A phenylalanine flanked by acidic side chains marks the modeled binding site on a MafI family immunity protein from Streptomycetaceae. The binder is a nanobody. All structures and outcomes here are computed from models of the pair, not measured.

Target: MARPCSPPCREIVSMPAAYPSLTRALAEALVDVLWFIDGCEDEQMDPDDAVKVLEGVAYIVSNLSREQRDEFLDLLGTMAREEADPSRRAFLEEFPDDFGLVEDAV

Starting nanobody: QVQLVESGGGMVQPGGSLRLSCAASGFLIRFYNLSWVRRAPGKGPEWVSTINRKNGDTNYADSVKGRFTISRDNAKNTLYLQMNSLKPEDTALYYCAAAASRDGVDHWGQGTQVTVSS

The predicted pose of the binder on its target:
């Protein structure tokens, strides 16, 4: 039984060092989950369920304070600059626009 | 409140161009397949174009291929339809639609009128 991996599977064992912070570790985990869900084919995940999860996360992040949002944007930027995989880097770079974080609202 | 609001319609002469906009609020267009559908006077709805949520691939009805271009701007949460080389038969009320799956449209706009006449 083989299922396609979407997004691309990470290659070869990399022995990651401890993350710089708990916040960075949780953001990495969140992004990996969202990247997987966004990249699922319809036969892997019901599109209505995928949208429900993605919108649910978007709702949570829309309730961040301005200071919290700015911190998250800085973190996403750092993660993107350090990302070697072009597909994951693109997801990180587009994340603020895709999830509505670049709103110039109060 | 979930809303799709079309704009950019109007009267134009044959051969002219218009750009329609569809601004979304209350949901993020990035996660939906987005379509333009039109309804000519006395006719049923006709699918015009779709942009795929995952890869951004575009598809067009044969009647508009090469003349119309669908696009989106996720930062502005807005879908567009660039209409060139307009013909009288393009006269219709143009709607945008958002759907996560093939099982039906989740959100519809109210439409914007395009009239192509001499």

Numbering runs sequentially along each chain, without an antibody scheme. Each trial changes the incumbent, the best nanobody so far.

## Trial 1: R30L

In CDR1, the binder's R30 forms salt bridges with target D38 and D98. R30L is predicted to be very harmful, leaving no reliable binding pose. The likely reason is that leucine offers nothing to either carboxylate.

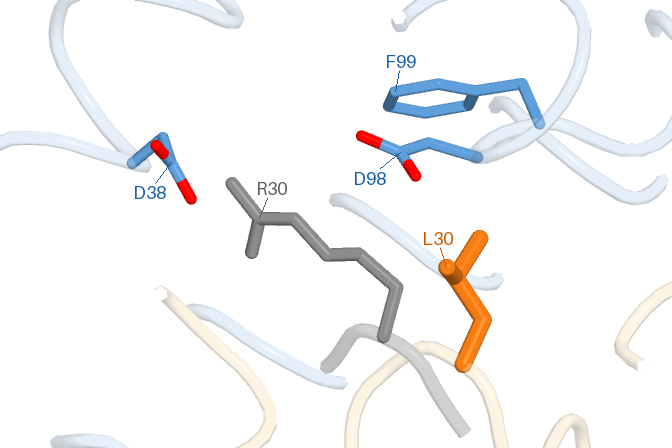
R30L beside target D38, D98 and F99, with the old side chain gray, the new one orange and the target blue. Only one of the repeated predictions is pictured each time, with dashes for its possible hydrogen bonds; the description keeps to bonds found in a majority of the models.

## Trial 2: F31Y

F31Y adds a hydroxyl to a CDR1 ring that rests against target L54, E55 and F99. The predicted effect is strongly negative, and the complex becomes uncertain. This largely nonpolar patch may lack room or a partner for the hydroxyl.

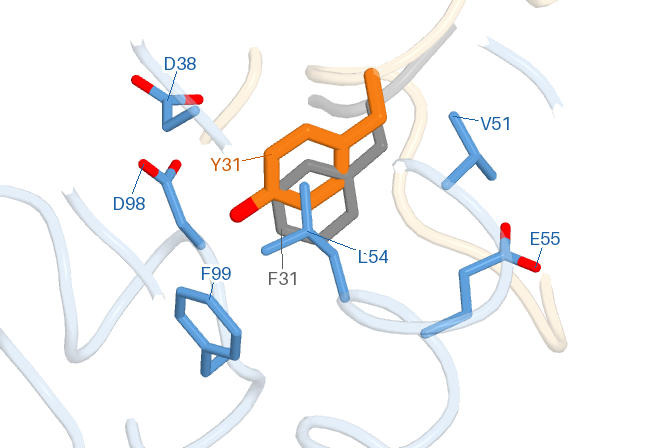
F31Y among target V51, L54, E55 and F99.

## Trial 3: L28T

The binder's L28, also in CDR1, touches target F99 and hydrogen-bonds to E55 through its backbone. L28T is predicted to be harmful. No dependable arrangement emerges, perhaps because the shorter, more polar threonine covers less hydrophobic surface.

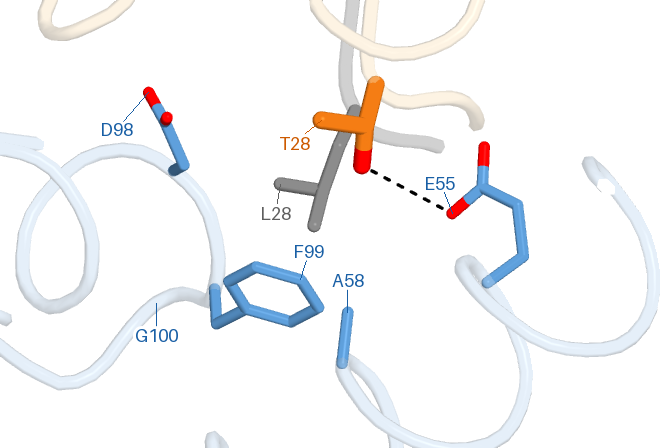
L28T near target E55, A58 and F99.

## Trial 4: F31R and Y32R

F31R and Y32R replace two aromatic residues, the first contacting target L54, E55 and F99, the second V51. Together they have a large negative predicted effect and give no convincing complex. Even on an acidic target, this patch seems to prefer rings to charges, though neither change is tested alone.

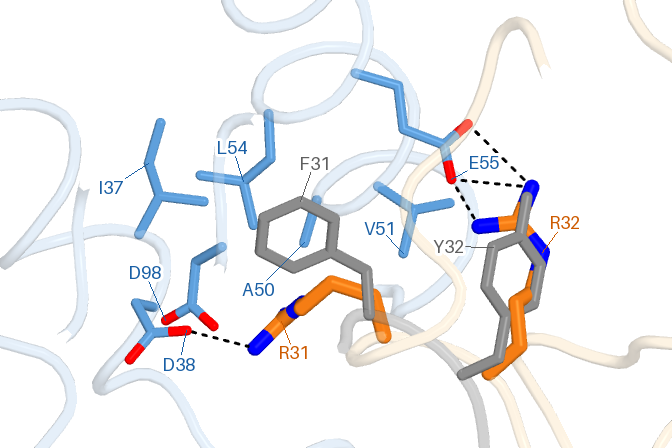
F31R and Y32R with target V51, L54 and E55.

## Trial 5: R30K and A100L

R30K alters the cation paired with target D38 and D98, while A100L enlarges a CDR3 alanine touching target V51. The pair is predicted to be very harmful, with the binder's placement unresolved. Lysine may bridge two acids less well than arginine, or leucine may crowd the surface.

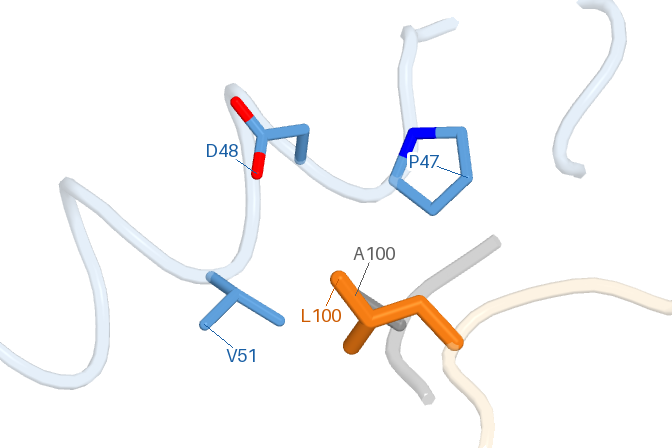
A100L facing target P47, D48 and V51.

## Trial 6: A100Y

A100Y puts a phenol where only a methyl group meets target V51. The predicted effect is sharply negative. There is no trustworthy pose to inspect, but the ring is plausibly too bulky.

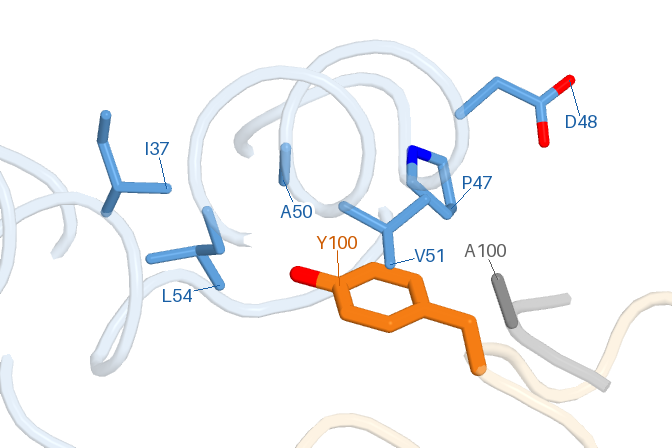
A100Y with target P47, D48, V51 and L54.

## Trial 7: L28K and F31Y

L28K and F31Y change both CDR1 residues that lean on target F99. The combination is predicted to be severely harmful and yields no clear binding mode. Since F31Y does as much alone, the lysine's contribution is unknown.

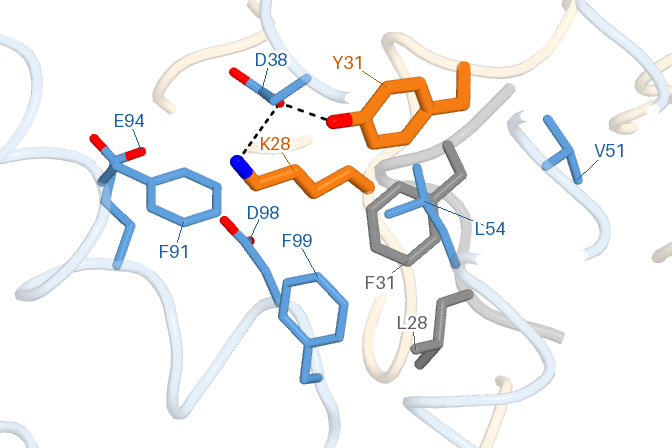
L28K and F31Y near target L54, E94, D98 and F99.

## Trial 8: K54V

In CDR2, the binder's K54 donates a hydrogen bond to the backbone of target C40, in a loop. K54V has a strongly negative predicted effect. The pose becomes doubtful, probably because valine lacks both that donor and a charge suited to the acids nearby.

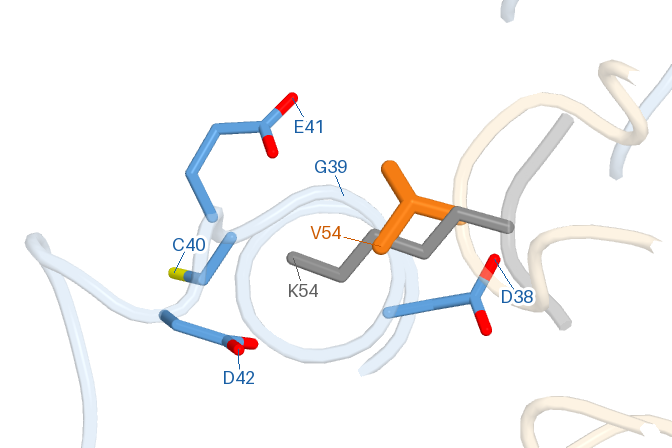
K54V beside target C40, E41 and D42.

## Trial 9: R53I and K54S

R53I replaces a CDR2 arginine that only grazes target D42, P47 and V51, and K54S shortens the partner of target C40. These changes are predicted to be very harmful, and no well-defined complex results. Losing two positive charges beside an acidic loop is a reasonable explanation.

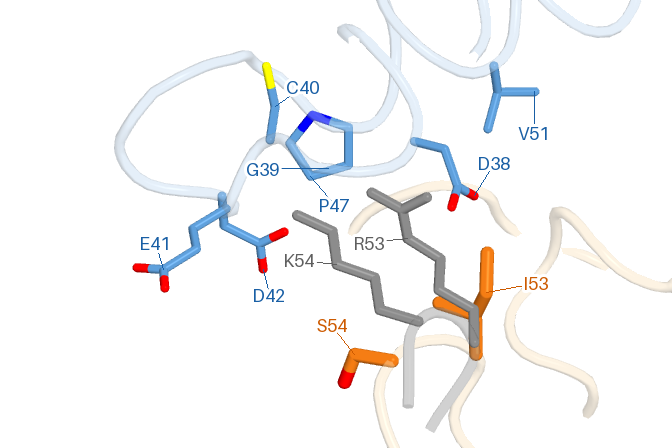
R53I and K54S with target C40, D42, P47 and V51.

## Trial 10: R30N and K54H

R30N changes the residue bridging target D38 and D98, and K54H the one reaching target C40. The predicted effect is heavily negative, with no settled pose. Both replacements are shorter and largely uncharged, so either could be responsible.

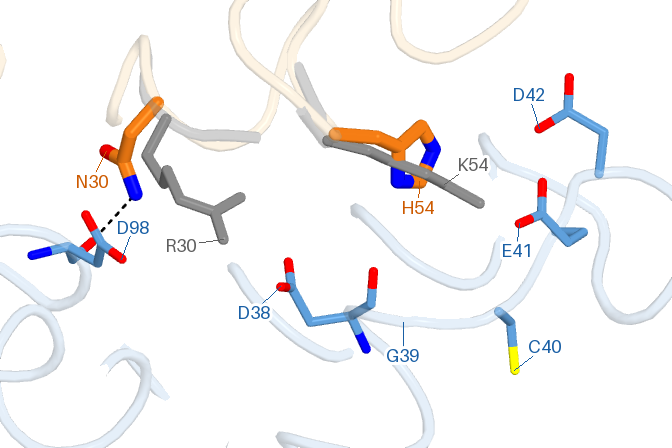
R30N and K54H near target D38, C40 and D98.

## Trial 11: A100W

A100W exchanges the alanine against target V51 for the largest side chain. It is predicted to be highly harmful, and the binder cannot be placed reliably. As with tyrosine, crowding is the likely cause.

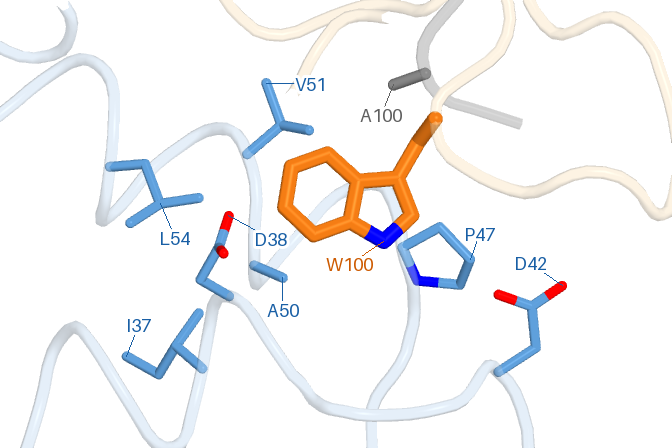
A100W among target I37, P47, V51 and L54.

## Trial 12: A100P

A100P introduces proline at the same contact with target V51. The change is predicted to be harmless but no improvement, so the starting design remains the incumbent. Proline touches target P47 as well as V51, and the binder's D103 no longer lies near the like charge of target D48. A compact residue apparently fits, although the contacts do not explain the lack of benefit.

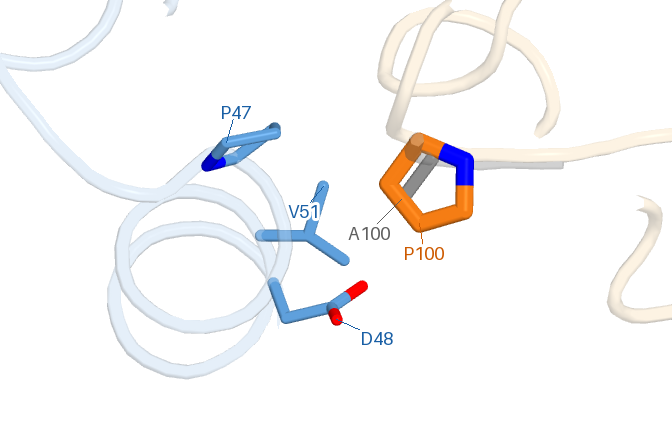
A100P beside target P47, D48 and V51.

## Trial 13: A100V

A100V adds two methyl groups to the alanine facing target V51. The predicted effect is positive, and this design becomes the incumbent.

Valine contacts target P47, D48 and V51. In the binder's CDR1, F31 gains contact with target V51, while Y32 settles against target E55 and hydrogen-bonds to it. In CDR3, S101 leaves target P47, and D103 is no longer close to target D48. A short, branched side chain probably fills a space too shallow for aromatic rings. Proline also relieves the charge apposition without benefit, which suggests that fit matters more here.

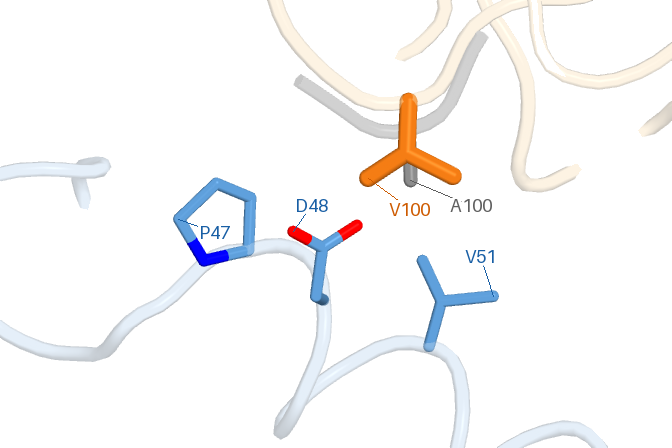
A100V against target P47, D48 and V51.

## Trial 14: N52K and V100R

N52K changes a CDR2 residue with no lasting target contact, and V100R replaces the valine on target P47, D48 and V51. The pair is predicted to be very harmful, leaving the geometry uncertain. Arginine may be too large despite the nearby acid, but the lysine could also be at fault.

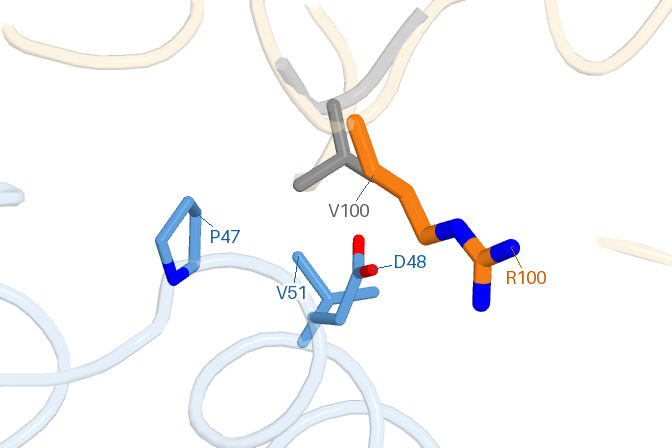
V100R facing target P47, D48 and V51.

## Trial 15: I29V

I29V trims a CDR1 residue that makes no consistent contact with the target. The predicted effect is neutral, and the incumbent stands. Valine likewise stays out of the interface, which probably explains the indifference.

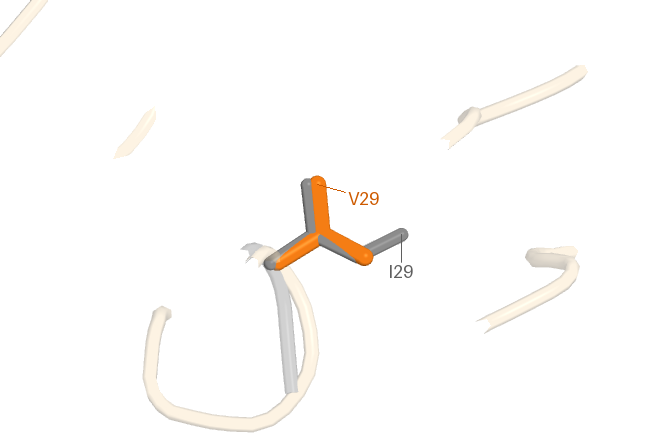
I29V, with no target residue near enough to draw.

## Trial 16: L28F and A99G

L28F enlarges the leucine that touches target F99 and bonds through its backbone to E55. A99G removes a CDR3 methyl group with no regular target contact. The pair is predicted to be helpful, and both changes enter the incumbent.

The binder's F28 keeps the backbone bond and trades target F99 for A58, Y59, S62 and V106. Its F31 gains packing against target E55, while its V100 loses contact with target D48. Broader coverage by the ring is a plausible cause. The glycine still makes no steady contact but could reshape CDR3, so the credit cannot be assigned.

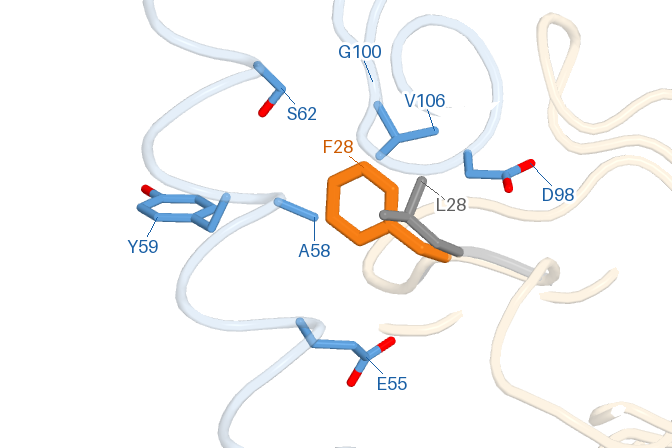
L28F with target E55, A58, Y59, S62 and V106.

## Trial 17: S101R

S101R replaces a CDR3 serine that has no stable target contact in the incumbent. The predicted effect is positive, and the change is kept. Arginine forms salt bridges with target D46 and D48 and lies against P47, while the binder's F28 picks up target F99. A long cation seems well suited to reaching two acids that serine leaves unpaired.

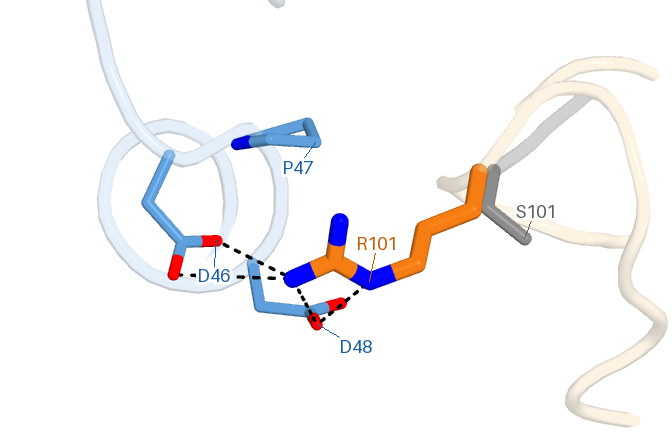
S101R beside target D46, P47 and D48.

## What the target asks of a binder

The best design carries L28F, A99G, A100V and S101R, whose combined predicted effect is strongly positive relative to the start.

Final nanobody: QVQLVESGGGMVQPGGSLRLSCAASGFFIRFYNLSWVRRAPGKGPEWVSTINRKNGDTNYADSVKGRFTISRDNAKNTLYLQMNSLKPEDTALYYCAAGVRRDGVDHWGQGTQVTVSS

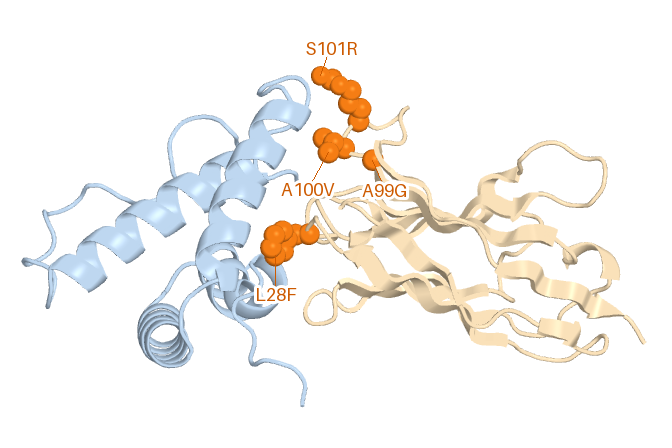
The final complex, with the target pale blue, the binder pale orange and side chains that differ from the start as orange spheres.

The predictions favor a hydrophobic center ringed by positive charge. At the center, binder F31 covers target V51, L54 and F99, and binder Y32 hydrogen-bonds to target E55. Binder position 100 suits a compact nonpolar residue, best of all valine, against target P47 and V51. Position 28 suits a large hydrophobic one, with phenylalanine favored alongside glycine at 99.

Around the rim, the modeled binder pairs R30 with target D38 and D98, R101 with target D46 and D48, and K54 with the backbone of target C40. Its R53 and R102 add salt bridges to target D42 and E43, respectively, and its framework N74 and A75 meet the target around D97 and D98, though no trial isolates these four.

The predictions disfavor bulky residues at binder position 100, a hydroxyl on F31, a small polar residue at 28, and nonpolar replacements for R30 or K54. Added positive charge is favored where it reaches acids at the edge, whereas every design that puts it in the hydrophobic center is predicted to fare much worse.